Substitutions in a four-helix minibinder against an actinobacterial transcriptional repressor

The target is a transcriptional repressor from Actinomycetota, and the site considered here poses a mixed chemical problem. Its helices present Gln22, Tyr25, Leu37, Thr38, Thr39, Tyr41, Arg42 and Gln45, while neighbouring strands and loops add Arg3, Arg57, Asp60, Glu62 and Ala63. Greasy surface is scarce and scattered among polar groups, and the arginines carry positive charge that a binder must either pair or cover. A partner therefore needs acids, hydrogen-bonding groups and nonpolar side chains, each in the right place. Every structure described below is a computed model, and every change in binding is a prediction, not a measurement.

The target sequence, numbered from its first residue, is: MSRSNPRVLNTLERAGGFASAQEIYRLMQREGESIGLTTVYRSLQSLASEKIVDILRRDDGEAIFRLCGGAHHHHLVCKGCGDTVEIEGGEVEKWAKVIAEEYGFRDVGHTAEIFGLCEKC

The starting minibinder, numbered the same way, is: SFEDFKDFMDMFEEFLDAFGEADKEFQKLRELFEEFMKENPDIEDEDEFEEELDKLAEKHLDLFIKFYKEFDKFLN

The two are predicted to dock like this:
């Protein structure tokens, strides 16, 4: 685990949503952090591999990152154009909790993505 | 995964070998990286090596931003 992971995690928490490596880097620079772009990128990839951070892709394929376990890690994605809408997943969260309890799991998280065609497609 | 810096750098080189001829900016990045490797022949100290690579990235920030945007597509 990189020494930079705690600082990157703090920035992701303050960002509150999905952000690219460049956006996280820019935020950290504005906050006075002395950290380089390669270090930020590697930290984000490491955190995603450990499932501490969610990773998704924008329409143009750019990776974006968010701290896992937030209330807004559910997305509605257009299969035609790639437009993505963050949605509340209250019923999915309830169902996931029931399943986790049924099998005796603790400290659970989930992601839910819904794919379809938007009105313009 | 980028758990090991050496594995990250190997993939970095693999990307540039595959795509370095297709785009002038990636051709430039390949040249910069080759020169960087000549100046940093031993990568046993991961923290020092990463610091030097970040100095290079700072000098060519727009190029590295473009690179990481496309590099992640290559890995996935």
């Amino acid at each position: 685990m990189s020494r930079s992971n705690p600082r990157v995690l703090n920035t992701l928490e303050r960002a509150g949503g999905f952000a690219s490596a460049q956006e996280i880097y820019r935020l950290m620079q504005r906050e006075g952090e002395s950290i380089g772009l390669t270090t930020v990128y590697r930290s984000l990839q490491s955190l995603a591999s450990e499932k501490i951070v969610d990773i998704l892709r924008r329409d143009d394929g750019e990776a974006i990152f968010r701290l896992c376990g937030g209330a807004h890690h559910h997305h509605l994605v257009c299969k035609g154009c790639g437009d993505t809408v963050e949605i509340e997943g209250g019923e999915v969260e309830k169902w996931a909790k029931v399943i986790a309890e049924e099998y005796g799991f603790r400290d659970v998280g989930h992601t839910a993505e819904i794919f379809g065609l938007c009105e313009k497609c | 995964s980028f758990e090991d810096f050496k594995d990250f750098m190997d993939m970095f080189e693999e990307f540039l070998d595959a795509f370095g001829e297709a785009d002038k900016e990636f051709q430039k990045l390949r040249e910069l990286f080759e020169e960087f490797m000549k100046e940093n022949p031993d990568i046993e100290d991961e923290d020092e090596f990463e610091e030097e690579l970040d100095k290079l990235a700072e000098k060519h920030l727009d190029l590295f931003i473009k690179f990481y945007k496309e590099f992640d597509k290559f890995l996935n």

In the starting model, helices 1, 3 and 4 of the binder face the target. Binder residues Phe5 and Phe8 lie against the target's Arg42, and Glu46 and Glu50 form salt bridges with that same arginine. Asp47 pairs with the target's Arg3. Asp54 hydrogen-bonds around the target's Leu37, Thr38 and Thr39, and Tyr68 packs beside it. Further along helix 4, Asp72 pairs with the target's Arg57. Each mutant below is compared with the parent sequence, meaning the best design reached by that point.

The first mutant carries F5V, in helix 1. Phe5 packs against the target's Arg42. After F5V, the binder is predicted to show a gain in affinity over the parent sequence, and the substitution is carried forward. Val5 makes only slight contact with Arg42, while binder residues Phe49 and Glu50 now pack on that arginine; Asp72 loses a hydrogen bond to the target's Tyr41. A plausible reading is that the smaller side chain leaves room for helix 3 to cover Arg42.

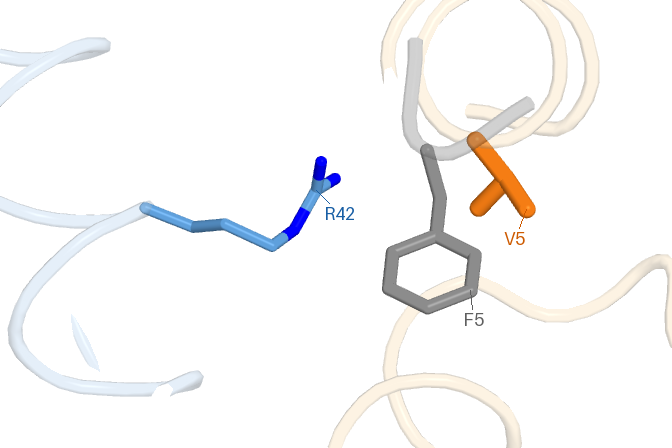
Close-up of F5V beside the target's Arg42, with the old side chain in gray, the new one in orange and the target residue in blue. In every panel, a dashed line is a polar contact in that particular model; the text counts only contacts that most of the models share.

The next mutant combines F12M in helix 1 with I65M in helix 4. Phe12 has no steady contact with the target, whereas Ile65 packs on the target's Gln22. If both substitutions are applied to the binder, predicted binding goes up, and both are kept. Met12 still makes no steady contact. Met65 stays on Gln22 and extends to the target's Tyr25 and Leu37, perhaps because its long, flexible side chain can cover more nonpolar surface. The two changes are not separated, so neither can be credited alone.

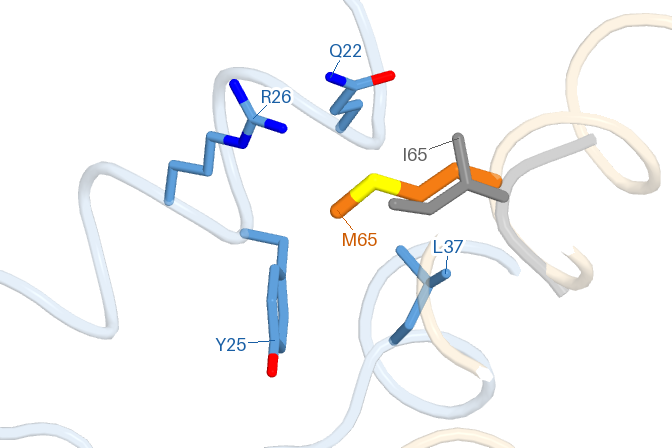
Close-up of I65M with the target's Gln22, Tyr25, Arg26 and Leu37.

E51D shortens an acidic side chain in helix 3. Glu51 has no steady contact with the target. The E51D mutant is predicted to engage the target about as strongly as the parent sequence does, and it is not carried forward. Asp51 also lacks a steady contact, although the neighbouring Asp47 now packs on the target's Arg3. Keeping the negative charge at a position away from the interface probably changes little.

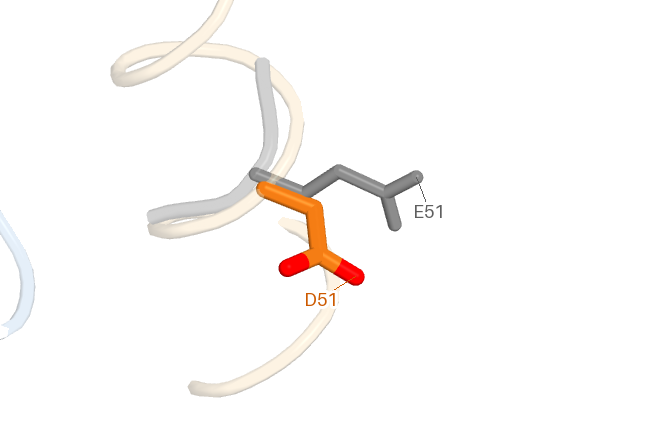
Close-up of E51D, where no target residue lies close enough to be drawn.

D72M replaces an acid in helix 4. Asp72 forms a salt bridge with the target's Arg57, hydrogen-bonds to the target's Tyr41 and Gln45, and packs on Tyr41 and Ala63; its backbone also hydrogen-bonds to Arg57. Verdict for the D72M mutant: a predicted impaired binder, so Asp72 stays. Met72 packs on the target's Tyr41, Gln45 and Phe65 and keeps the backbone hydrogen bond, but the salt bridge is gone. Binder residues Phe8 and Phe71 also lose their packing on Tyr41. The likely cost is an uncharged side chain where Arg57 had an acidic partner.

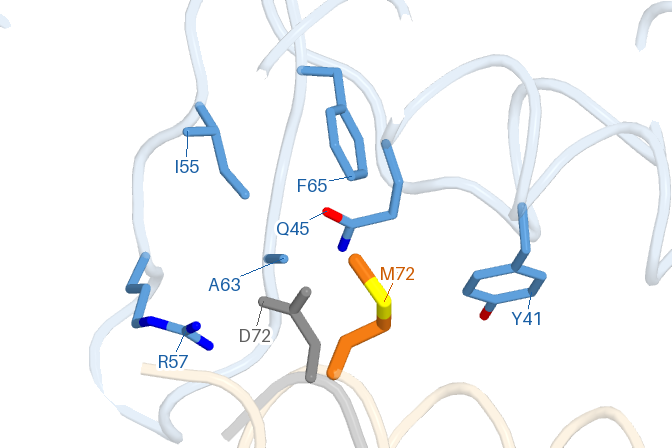
Close-up of D72M with the target's Tyr41, Gln45, Ile55, Arg57, Ala63 and Phe65.

D54P changes another acid, this one in helix 3. The side chain of Asp54 hydrogen-bonds to the backbone of the target's Leu37, Thr38 and Thr39 and to the side chains of both threonines, and it packs on Gly36 and Thr38. After D54P, the binder is predicted to show a large loss in affinity relative to the parent sequence, which is retained. Pro54 makes little more than a glancing contact with Thr39. Nearby, Glu46 loses its salt bridge with the target's Arg42, and Glu50 loses its packing on Thr39 and Arg42. Proline's nonpolar side chain cannot replace the hydrogen bonds of aspartate, which probably accounts for at least part of the loss.

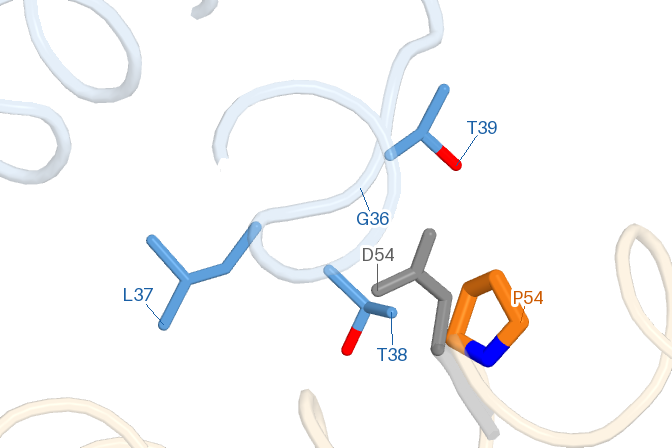
Close-up of D54P with the target's Gly36, Leu37, Thr38 and Thr39.

F8W exchanges one aromatic residue for another in helix 1. Phe8 packs on the target's Tyr41 and Arg42. If F8W is applied to the binder, predicted binding goes up, and Trp8 joins the parent sequence. Trp8 holds both contacts and adds the target's Gln45. Elsewhere, Leu75 now packs on Gln45 and the backbone of Met65 hydrogen-bonds to Gln22, while Phe71 gives up Tyr41 and Asp72 gives up its hydrogen bond to Gln45. The larger aromatic surface of tryptophan plausibly suits this patch.

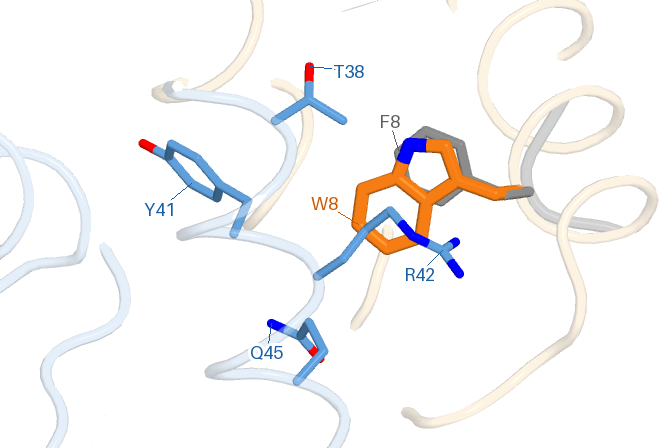
Close-up of F8W with the target's Thr38, Tyr41, Arg42 and Gln45.

D72S returns to helix 4 with a small polar side chain. In the current parent, Asp72 packs on the target's Tyr41 and forms a salt bridge with Arg57, supported by a backbone hydrogen bond. The D72S mutant is predicted to engage the target less strongly than the parent sequence does, and it is set aside. Ser72 keeps the packing and the backbone hydrogen bond but not the salt bridge. As with methionine here, the missing negative charge is the likeliest reason, even though Lys73 gains a salt bridge with the target's Asp60.

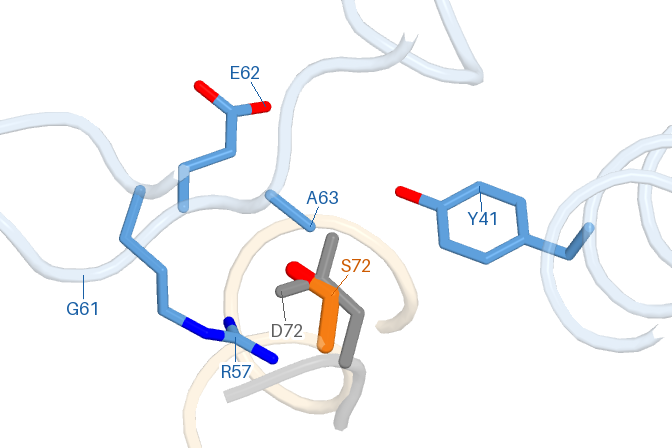
Close-up of D72S with the target's Tyr41, Arg57, Gly61, Glu62 and Ala63.

The next mutant pairs E3A, in the loop before helix 1, with M9L in helix 1. Glu3 only grazes the target's Arg42, and Met9 has no steady contact. Verdict for the E3A and M9L mutant: a predicted impaired binder, and neither change is kept. The backbone of Ala3 hydrogen-bonds to Arg42, Phe2 packs on Gln45, and Leu9 remains without steady contact. These gains do not explain the result. Losing a negative charge near Arg42 may contribute, but the two substitutions cannot be told apart.

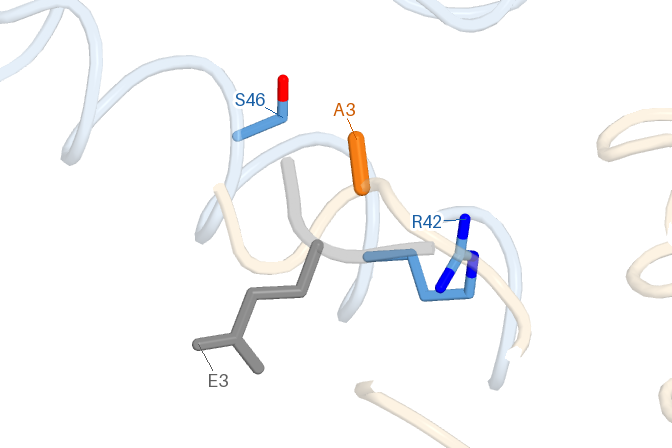
Close-up of E3A with the target's Arg42 and Ser46.

V5M puts a longer nonpolar side chain at position 5 of helix 1, where Val5 barely meets the target's Arg42. After V5M, the binder is predicted to show a loss in affinity relative to the parent sequence, so Val5 remains. Met5 does pack on Arg42, but Phe49 no longer does, and Asp54 loses its hydrogen bond to the side chain of Thr38. Bulk at position 5 may again be displacing helix 3 from Arg42, in line with the earlier comparison of phenylalanine and valine.

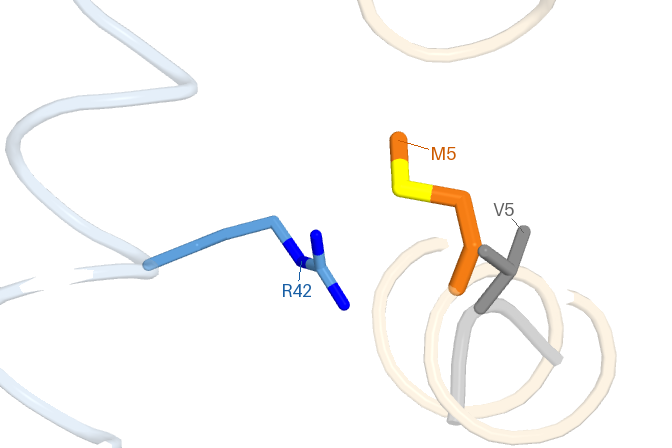
Close-up of V5M beside the target's Arg42.

E51D is now tried again, with Trp8 in place. Glu51 still has no steady contact with the target. If E51D is applied to this parent, predicted binding stays about flat, and Glu51 is retained. Asp51 makes no steady contact either, while Asp72 gains hydrogen bonds to Gln45 and to the backbone of Ala63. The conserved charge again offers a simple reason for the small effect.

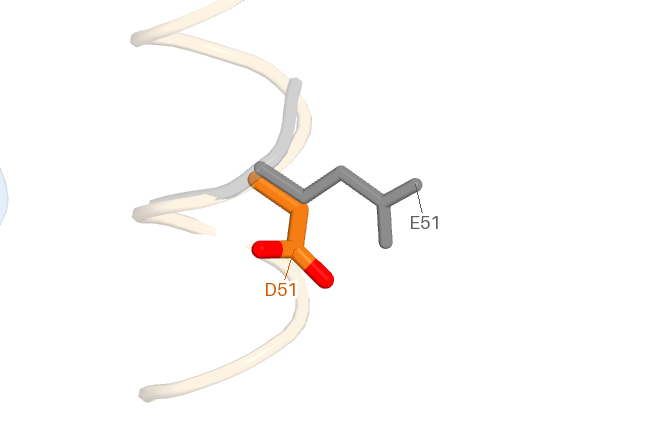
Close-up of E51D in the Trp8 background, where no target residue lies close enough to be drawn.

F19H alters helix 1 away from the target, where Phe19 has no steady contact. The F19H mutant is predicted to engage the target far less strongly than the parent sequence does, and it is not kept. His19 makes no steady contact itself, yet Trp8 loses Gln45, Asp47 loses its salt bridge with Arg3, and Glu50 loses its packing on Thr39. The effect must be indirect; perhaps the more polar histidine disturbs packing within the binder.

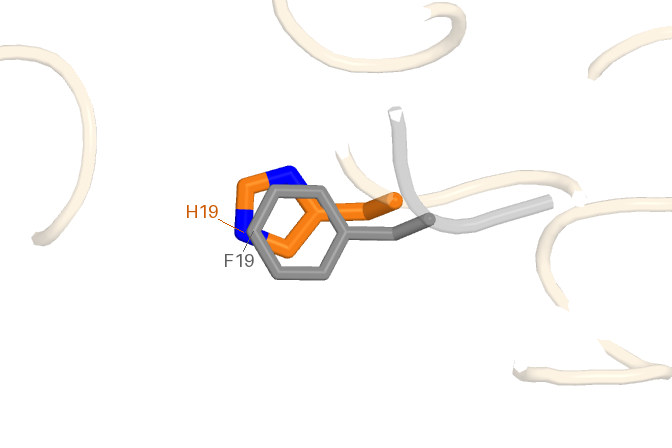
Close-up of F19H, where no target residue lies close enough to be drawn.

M37L exchanges two nonpolar side chains in helix 2, and Met37 has no steady contact with the target. Verdict for the M37L mutant: a predicted impaired binder, and Met37 stays. Leu37 of the binder also touches nothing steadily. Phe71 gains packing on the target's Tyr41, while Leu75 loses Gln45 and Met65 loses its backbone hydrogen bond to Gln22. This mixture of gains and losses does not explain the outcome.

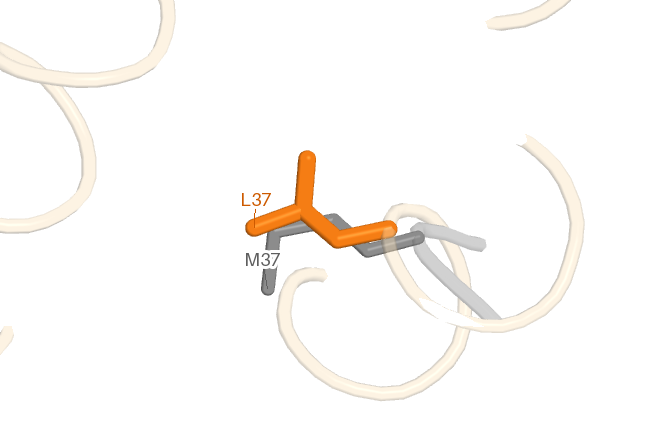
Close-up of M37L, where no target residue lies close enough to be drawn.

L75H sits near the end of helix 4, where Leu75 packs on the target's Gln45. After L75H, the binder is predicted to show a loss in affinity relative to the parent sequence, so Leu75 is retained. His75 hydrogen-bonds to Tyr41 instead, and both Leu75's packing and Trp8's packing on Gln45 disappear. The new polar contact apparently does not repay the lost nonpolar cover.

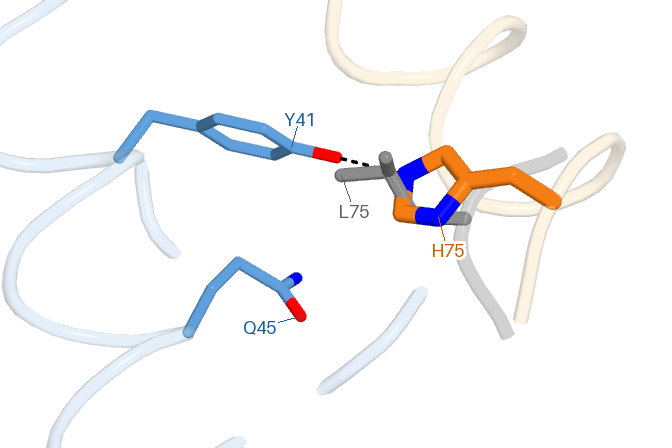
Close-up of L75H with the target's Tyr41 and Gln45.

Y68W enlarges an aromatic residue in the middle of helix 4. Tyr68 packs on the target's Leu37, Thr38 and Tyr41 and hydrogen-bonds to Thr38. If Y68W is applied to the binder, predicted binding goes down by a large margin, and Tyr68 stays. Trp68 keeps all of the packing but not the hydrogen bond, and Leu75 leaves Gln45. The loss of tyrosine's hydroxyl is a likely contributor, though perhaps not the whole cause.

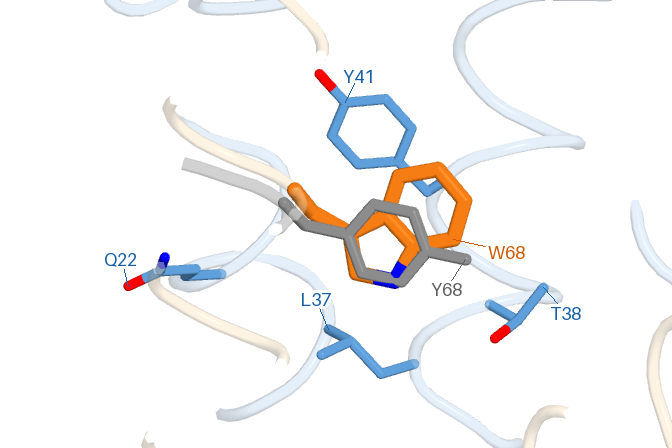
Close-up of Y68W with the target's Gln22, Leu37, Thr38 and Tyr41.

The following mutant joins V5M with E51D. Val5 barely meets the target's Arg42, and Glu51 has no steady contact. The double mutant is predicted to engage the target less strongly than the parent sequence does, and neither change is carried forward. Asp51 now forms a salt bridge with Arg3, but Met5 only brushes Arg42, Phe49 loses Arg42, and Trp8 loses Gln45. Since E51D alone is nearly neutral and V5M alone is unfavourable, methionine at position 5 is the likelier source of the loss.

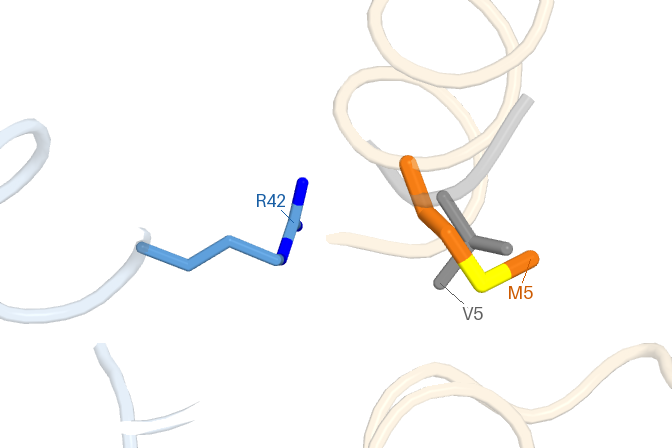
Close-up of V5M, from the double mutant, beside the target's Arg42.

F2Y adds a hydroxyl to an aromatic residue in the loop before helix 1. Phe2 has no steady contact in the current parent. Verdict for the F2Y mutant: a predicted equivalent binder, and Phe2 is kept. Tyr2 lightly touches the target's Arg42 and Gln45, and Asp72 gains contacts with Ala63. So slight a contact at position 2 probably adds little.

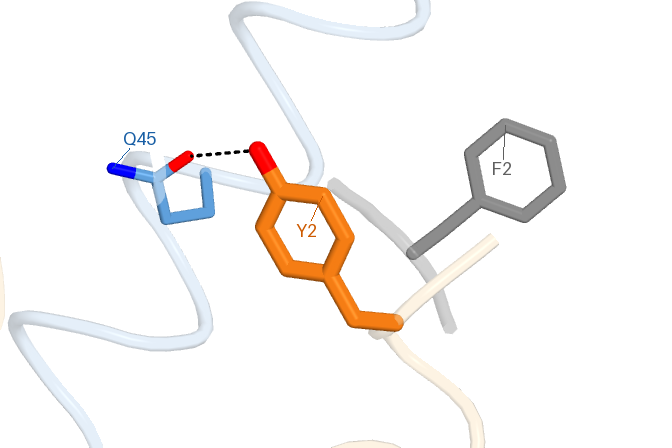
Close-up of F2Y with the target's Gln45, the old binder being laid onto the new pose.

The best design overall therefore carries F5V, F8W, F12M and I65M, and it is predicted to bind far better than the starting minibinder. Its sequence is: SFEDVKDWMDMMEEFLDAFGEADKEFQKLRELFEEFMKENPDIEDEDEFEEELDKLAEKHLDLFMKFYKEFDKFLN

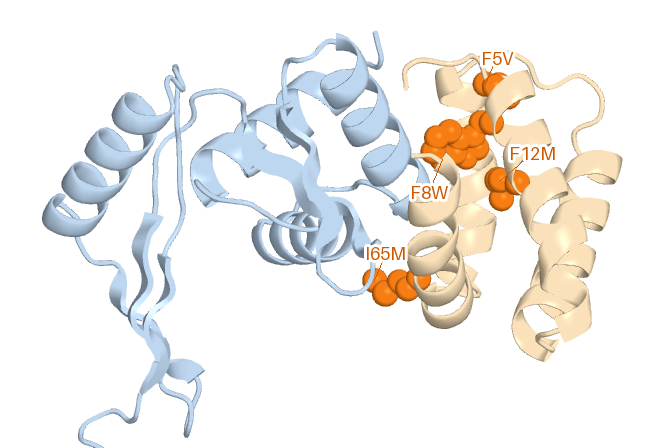
The whole final complex, with the target in pale blue, the binder in pale orange and the side chains that differ from the start as orange spheres.

Taken together, the predictions favor a binder that answers this target's charges while covering its few nonpolar patches. At position 72 they favor aspartate, which pairs with the target's Arg57; neither methionine nor serine replaces it. At position 54 they favor aspartate over proline, consistent with its hydrogen bonds around Leu37, Thr38 and Thr39. Glu46, Asp47 and Glu50 supply acids to Arg42 and Arg3 in the final model, but no substitution tests them directly. Position 68 favors tyrosine, which combines packing with a hydrogen bond to Thr38. Position 8 favors a broad aromatic, tryptophan over phenylalanine, and position 75 favors leucine over histidine against Gln45. Position 5 favors small valine over phenylalanine or methionine, so direct contact with Arg42 is not helpful there in itself. Methionine at position 65 looks suitable for the Gln22, Tyr25 and Leu37 patch, but it arrives together with F12M, so its own share is unknown. Positions 2 and 51 tolerate the close relatives tried. What the predictions advise against is removing the acids at 54 and 72, adding bulk at 5, and treating residues without target contact as free to change: F19H and M37L both carry a predicted cost.